Designing a minibinder for ribosomal protein uS11

The target is uS11, a protein of the small ribosomal subunit of bacteria.

Target sequence: MARKKNTKRKVKKNVPLGIAHIHTTFNNTIVTITDLNGNAVTWSSAGALGFKGSRKSTPFAAQLAAEAVAKAAMEHGMVKVETFITGPGPGREAAIRSLQAAGLEITAIKDVTAVPHNGCRPPKPPRG

The starting binder has 77 residues: PPYAGLSREELEAKLAEFAERLREIVREKGEESAAGRKETPDIQRELVEEAIRNGQLRWAREYLNMYRSMLDQLAAQ

Folding the sequences together gives this model.
Amino acid sequence: MARKKNTKRKVKKNVPLGIAHIHTTFNNTIVTITDLNGNAVTWSSAGALGFKGSRKSTPFAAQLAAEAVAKAAMEHGMVKVETFITGPGPGREAAIRSLQAAGLEITAIKDVTAVPHNGCRPPKPPRG
Amino acid sequence: PPYAGLSREELEAKLAEFAERLREIVREKGEESAAGRKETPDIQRELVEEAIRNGQLRWAREYLNMYRSMLDQLAAQ
């Protein structure tokens, strides 16, 4: 009997449109793809791929995390993603390019990093 | 939108509830078999905490919904 697809038993999860969330920090990179309702479909991080310490925030780690997530999302039938990026880390562009290189079409890119420390006030040094 | 209207404190309480749920899932699946799978949910929890600290409560709610969804999937595996 011929099997045309991977047989992971999640056969009927056709999610052609999704949302990719790329979070890069100085300590890590996380890539998550959700459906249009915000429910996670697949995710990965530099740590889950075995990177340790500051290597988790490198462009290479971001590339591999995004590649893994994109391939898994395409197994669910995903074709197009809108992408939100957050964080100051160096792997932002590498992750975006890796999603495209794996075969996902990126329909929009939105940077949501815009308000650092808006809700936090730095403590004033005591003068006495 | 999920968790609309929740205060910072209520979001923190919900996050703590989900973090405990993750610990329960890991115990059920066996810590050794779940170790690599909890790494990204742990990072997601940190993103919720960071969004709350930064006063980005709209994004904290979105990230909390993603965290809940990750836990639902881990529980079902």
């Amino acid at each position: 009997m011929a099997r045309k697809k991977n047989t992971k038993r999640k056969v009927k999860k056709n999610v052609p449109l999704g949302i990719a969330h790329i979070h890069t920090t100085f300590n890590n990179t996380i890539v998550t793809i959700t459906d249009l309702n915000g429910n996670a479909v697949t995710w990965s991080s530099a740590g889950a791929l075995g990177f340790k310490g500051s290597r988790k925030s490198t462009p290479f780690a971001a590339q591999l995390a995004a590649e893994a997530v994109a391939k898994a999302a395409m197994e669910h039938g995903m074709v197009k993603v809108e992408t939100f990026i957050t964080g100051p880390g160096p792997g932002r562009e590498a992750a975006i390019r890796s999603l495209q290189a794996a075969g996902l079409e990126i329909t929009a890119i939105k940077d949501v990093t815009a308000v650092p420390h808006n809700g936090c006030r730095p403590p004033k040094p005591p003068r006495g | 939108p999920p968790y609309a209207g929740l205060s910072r404190e209520e979001l923190e309480a919900k996050l703590a509830e989900f973090a405990e749920r993750l610990r329960e899932i890991v115990r059920e699946k066996g810590e050794e078999s779940a170790a690599g799978r909890k790494e990204t949910p742990d990072i997601q929890r940190e993103l919720v905490e960071e969004a709350i600290r930064n006063g980005q409560l709209r994004w904290a709610r979105e990230y909390l919904n993603m965290y809940r969804s990750m836990l639902d999937q881990l529980a079902a595996q």

The site is a face of the target's beta sheet, including H21, H23, I30, T32 and W43, bordered by loops around N39 and V112 and a helical stretch bearing K56. The binder meets it with its second and third helices. All structures and binding outcomes here are computed predictions, not measurements.

Each variant is made from the running best, initially the starting design. From here on, residues belong to the binder unless assigned to the target.

Problem. L47, on the second helix, rests against target H23. On the third, Y63 grazes target H23, T86 and V112, and N65 grazes target N37 and G38. If L47→M/Y63→D/N65→T were the only difference from the running best, would binding remain the same?

Solution. No, predicted binding falls sharply, and the variant has no reliable placement. Putting a carboxylate where a ring sat may be costly, but the three replacements cannot be separated.

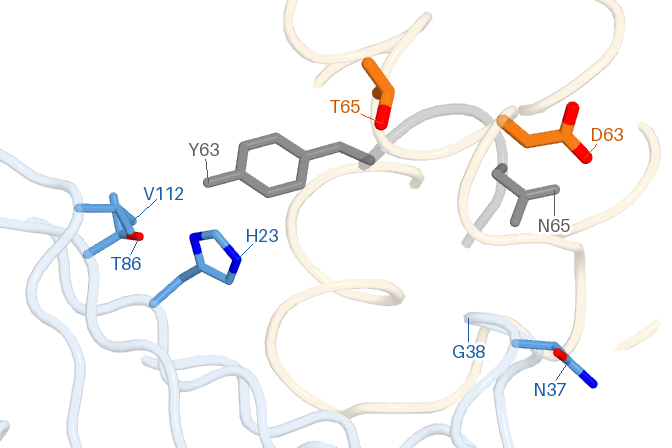
Y63→D/N65→T is laid onto the earlier pose near target H23, N37, G38, T86 and V112, with old side chains gray, new ones orange and target residues blue. In every panel, a dashed line is a polar contact in that particular model; a bond that most other predictions lack is treated as absent in the text.

Problem. On the third helix, E62 brushes target H21, while Q73 hydrogen-bonds to the backbone of target A40 and leans on target W43. Would the E62→R/Q73→L variant bind more weakly than the running best, or more strongly?

Solution. Probably neither; the predictions are roughly equal, so the starting design stays. R62 reaches target F84, and L73 trades the hydrogen bond for nonpolar contact with target A40, V41 and W43. The replacements may be neutral or may cancel.

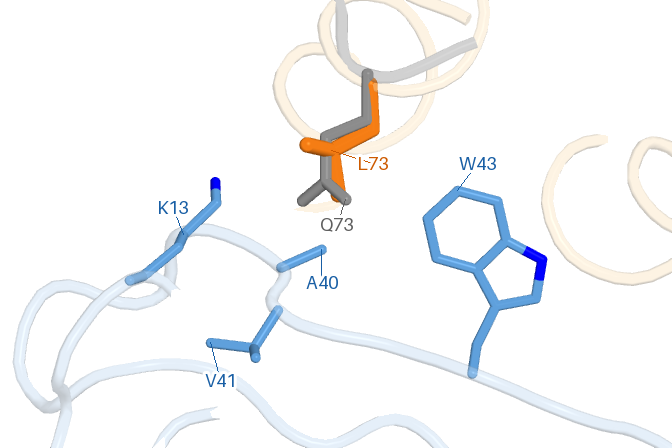
Q73→L is shown with target A40, V41 and W43.

Problem. Q73 thus keeps its contacts with target A40 and W43. If we swap in Q73→I alone, does the binder hold onto the target any differently?

Solution. Yes, it is predicted to hold on better, and this becomes the running best. I73 gives up the hydrogen bond and lies against target W43. A branched hydrocarbon probably suits that broad indole ring better than a polar amide does.

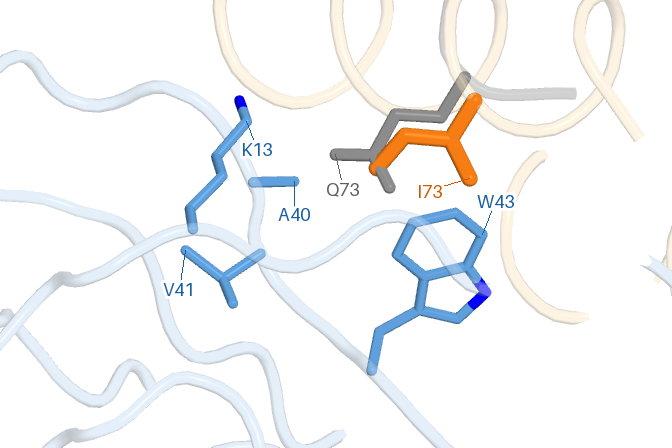
Q73→I is shown with target A40, V41 and W43.

Problem. Consider M70→L, replacing a third-helix methionine that sits against target T32 and W43. Does it raise, lower or preserve binding?

Solution. It lowers predicted binding greatly, leaving no trustworthy bound arrangement. Both residues are hydrophobic, so shape is the likely issue: forked leucine may not fit where slender, flexible methionine does.

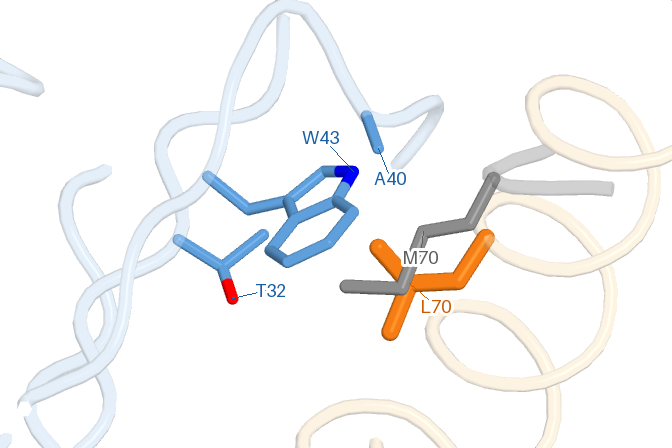
M70→L appears beside target T32, A40 and W43.

Problem. Y63 only skims target T86 and V112. What is your best estimate: does Y63→K strengthen, weaken or preserve binding?

Solution. It weakens binding, by this prediction. K63 finds no lasting contact, and N65 loses a hydrogen bond to the backbone of target G38, although E39 gains bonds elsewhere. The ring may support the local structure more than its light contacts suggest.

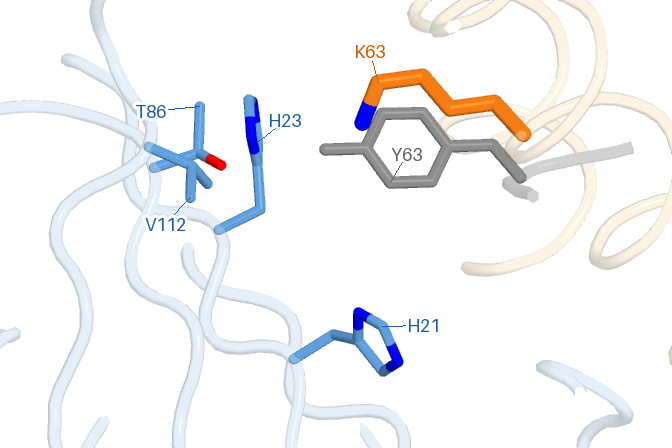
Y63→K appears beside target H21, H23, T86 and V112.

Problem. E39, on the second helix, forms a salt bridge with target K56, hydrogen-bonds to target N28 and touches target G47. S69, on the third, meets target N39 and bonds to the backbone of target A40. If E39→R/S69→F were the only difference, would binding remain the same?

Solution. No, it is expected to drop steeply, and no dependable complex emerges. Arginine could repel target K56, while phenylalanine lacks serine's hydroxyl and could crowd the loop. Either might be responsible.

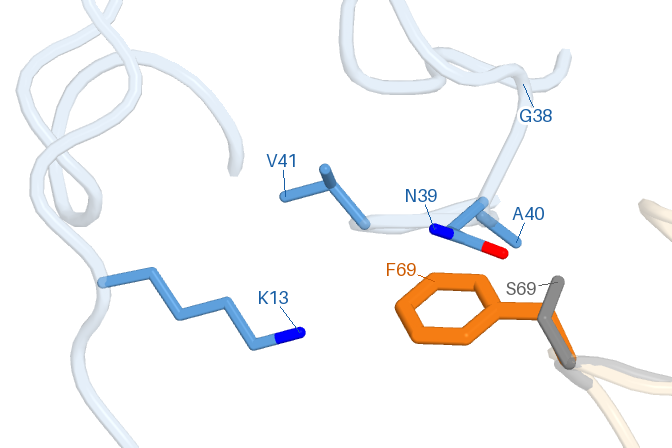
S69→F is laid onto the earlier pose near target G38, N39, A40 and V41.

Problem. Q77, the binder's final residue, has no persistent target contact. Would the Q77→R variant bind more weakly or more strongly?

Solution. Probably neither; modelled binding is about equal, and Q77 stays. R77 finds no steady partner either, as might be expected at a mobile chain end.

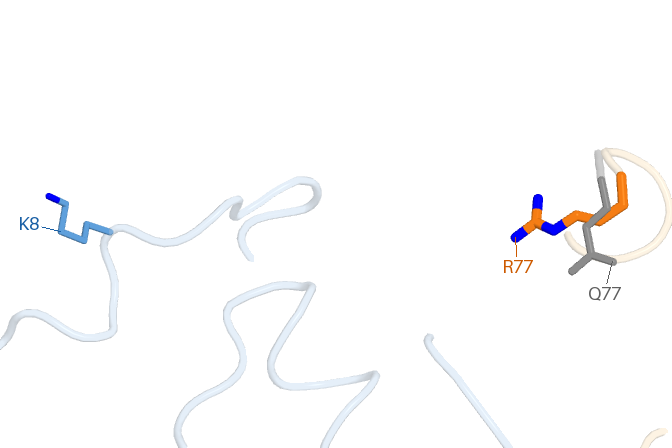
Q77→R is shown with target K8.

Problem. I43, on the second helix, lies against target N28 and I30. On the third, Y63 skims target T86 and V112, and R68 hydrogen-bonds to target N39. If we swap in I43→V/Y63→L/R68→E, does the binder hold on any differently?

Solution. Yes, it loses much of its predicted hold and cannot be placed with confidence. Smaller side chains at 43 and 63 may leave gaps, and the charge reversal may cost the bond at 68, but no single cause is isolated.

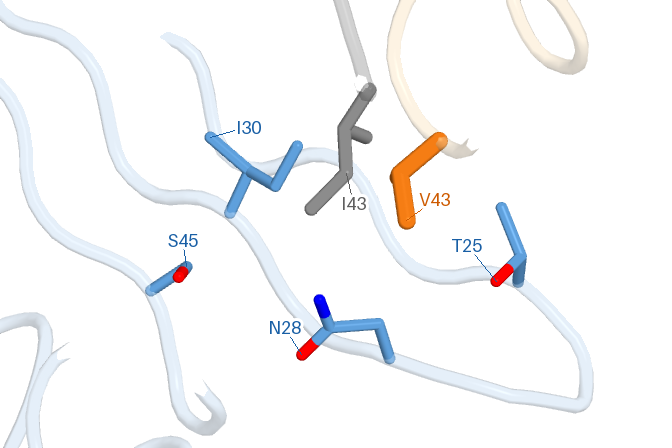
I43→V appears among target T25, N28, I30 and S45.

Problem. Consider I43→E/M66→V/S69→G. I43 touches target N28 and I30, third-helix M66 spans target H21, T32 and T34, and S69 engages target N39 and A40. Does the combination raise, lower or preserve binding?

Solution. It lowers computed binding severely, with no credible pose to inspect. Valine lacks methionine's reach, glycine removes a hydroxyl and can loosen a helix, and glutamate adds a charge. Their individual shares are unknown.

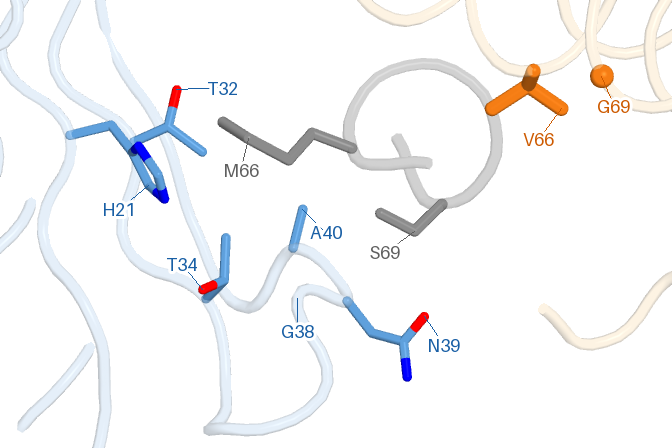
M66→V/S69→G is laid onto the earlier pose near target H21, T32, T34, N39 and A40.

Problem. L47 still rests against target H23. By your best estimate, does L47→Y strengthen, weaken or preserve binding?

Solution. It weakens predicted binding, even though Y47 keeps target H23 and also reaches target I30. The contacts do not explain the loss; perhaps the larger ring or its hydroxyl fits awkwardly.

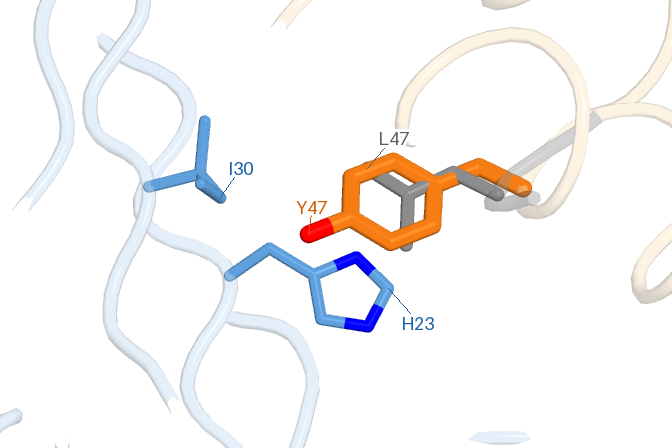
L47→Y is shown with target H23 and I30.

Problem. M66 stretches across target H21, T32 and T34. If M66→N were the only difference, would binding remain the same?

Solution. No, a large decrease is predicted. N66 makes only glancing contact with target H21, T34 and G38. A short polar amide apparently cannot cover the sheet as the long nonpolar chain does.

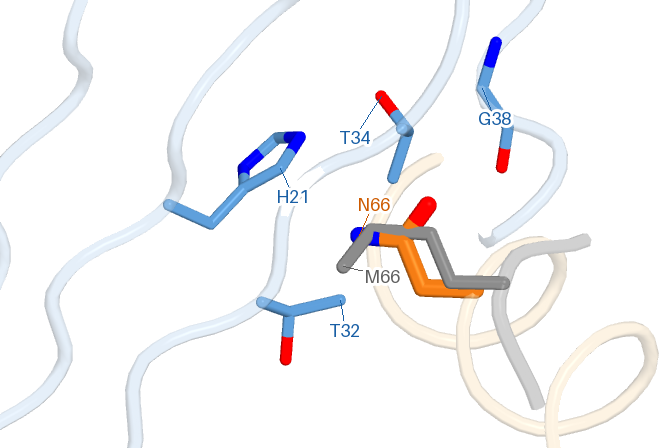
M66→N appears beside target H21, T32, T34 and G38.

Problem. R37, on the second helix, has no steady partner, while W59, on the third, lies against target F84 and V112. Would the R37→E/W59→Y variant bind more weakly or more strongly?

Solution. More strongly, the prediction says, and both replacements join the running best. Y59 keeps only target V112, E37 has no lasting contact, and I73 gains target V41. These contacts offer no clear explanation. An acid may suit this basic target, or the smaller ring may settle more easily.

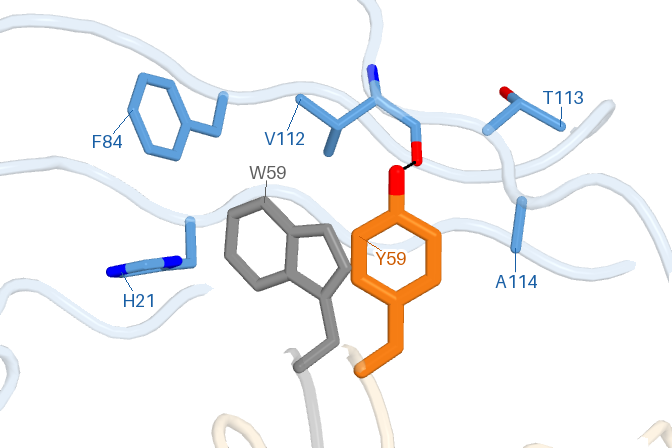
W59→Y is shown with target F84, V112 and A114.

Problem. Along the second helix, P41 grazes target W43, I43 touches target N28 and I30, and A51 has no stable contact. If we swap in P41→I/I43→E/A51→F, does the binder hold on any differently?

Solution. Yes, its modelled hold improves, and all three are carried forward. The binder shifts: I41 lies against target W43, E43 hydrogen-bonds to target N28, and F51 covers target V112 and A114. Added nonpolar contact plausibly helps, though no replacement can claim the gain alone. I43→E also featured in a much poorer variant, so its company evidently matters.

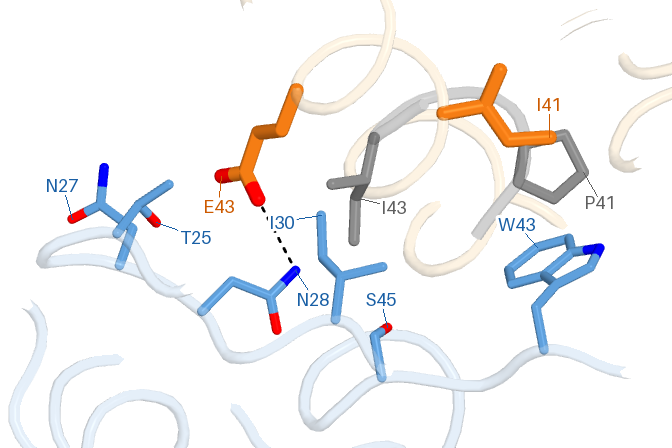
P41→I/I43→E appears among target N28, I30, W43 and S45.

Problem. Consider T40→S on the second helix. The threonine hydrogen-bonds to target N28 and S45 and presses against target I30, W43 and S45. Does the replacement raise, lower or preserve binding?

Solution. It raises predicted binding, giving a new running best. S40 retains both hydrogen bonds and the contact with target I30. Elsewhere, I73 gains target T42 and L74 leaves target W43. Removing a methyl group may ease a tight fit while sparing the useful hydroxyl.

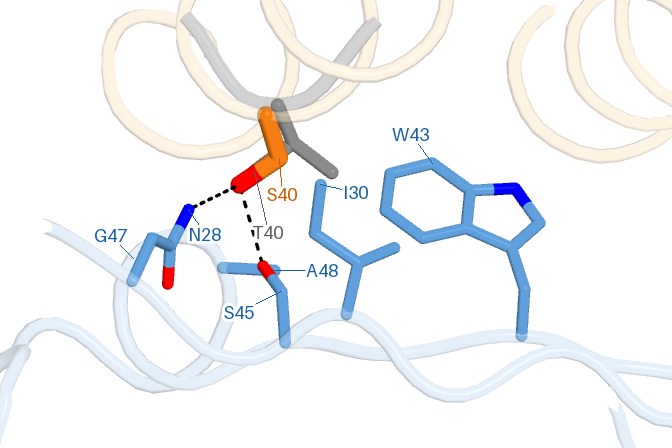
T40→S is shown with target N28, I30, W43 and S45.

Problem. S40 bonds to target N28 and S45, Y59 touches target V112, and I73 lies along target A40 through W43. Would you estimate that S40→T/Y59→F/I73→Q strengthens, weakens or preserves binding?

Solution. It weakens binding greatly, by this prediction. T40 bonds to target S45 but not target N28, F59 keeps target V112, and Q73 hydrogen-bonds to target A40, V41 and W43. Undoing two earlier gains probably outweighs those new bonds, although Y59→F may contribute too.

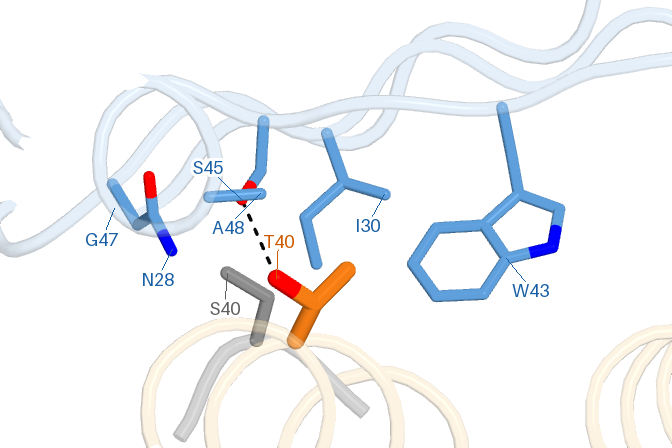
S40→T is shown with target N28, I30, W43 and S45.

Problem. N54, late in the second helix, sits against target V115 and P116, with backbone-mediated hydrogen bonds to target V115 and H117. R68 bonds to target N39, and I73 covers target A40 through W43. If N54→H/R68→K/I73→T were the only difference, would binding remain the same?

Solution. No, computed binding decreases markedly. H54 still touches the loop but loses the hydrogen bonds, K68 has no steady partner, and T73 keeps only target W43. Losses at three separate patches probably add up.

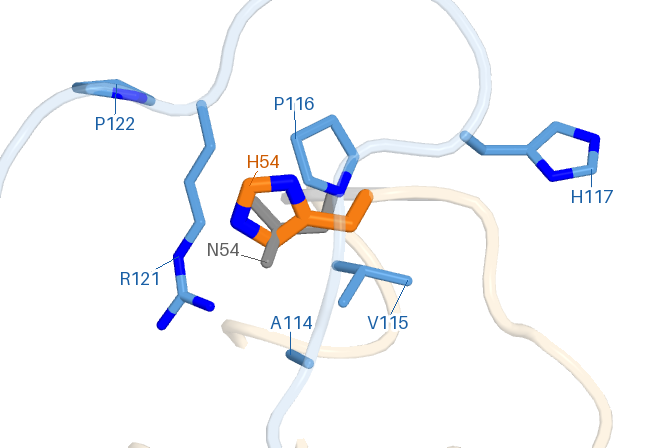
N54→H appears beside target A114, V115, P116 and H117.

Problem. Y63 now rests on target H21 and hydrogen-bonds to it, while I73 covers target A40 through W43. Would the Y63→F/I73→P variant bind more weakly or more strongly?

Solution. Much more weakly, according to the prediction. F63 merely brushes target H21, and P73 scarcely reaches target W43. Phenylalanine lacks the bonding hydroxyl and proline tends to disrupt helices, so both could contribute.

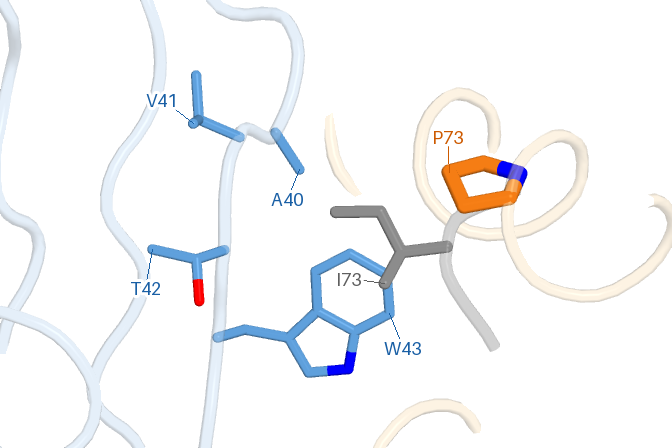
I73→P is shown with target A40, V41, T42 and W43.

The overall best carries R37→E/T40→S/P41→I/I43→E/A51→F/W59→Y/Q73→I. It is predicted to bind far better than the starting design, with a confidently modelled interface.

Final sequence: PPYAGLSREELEAKLAEFAERLREIVREKGEESAAGEKESIDEQRELVEEFIRNGQLRYAREYLNMYRSMLDILAAQ

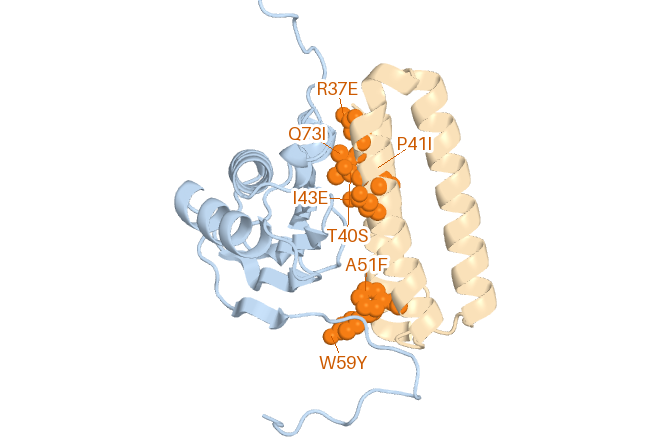
The final complex shows the target in pale blue and the binder in pale orange, with side chains that differ from the start as orange spheres.

The predictions favor a binder that covers the target's sheet with nonpolar side chains of particular shapes. Single replacements give the clearest evidence: methionine at 66 over target H21, T32 and T34, methionine at 70 and isoleucine at 73 against target W43, and leucine rather than tyrosine at 47. They also favor tyrosine over lysine at 63, and a small serine at 40 bonding to target N28 and S45.

Support for the rest comes from combined replacements and is less certain. I41 adds cover on target W43, F51 and Y59 meet target V112, and glutamates are accommodated at 37 and 43. Among the polar contacts, the favored design pairs E39 with target K56, N54 with the backbone of target V115, R68 with target N39, and S69 with the backbone of target A40.

The predictions argue against a short polar residue at 66 or leucine at 70 and, more tentatively, against a positive charge at 39 or a polar residue or proline at 73. On this surface they appear to reward a close fit more than extra bulk or extra hydrogen bonds.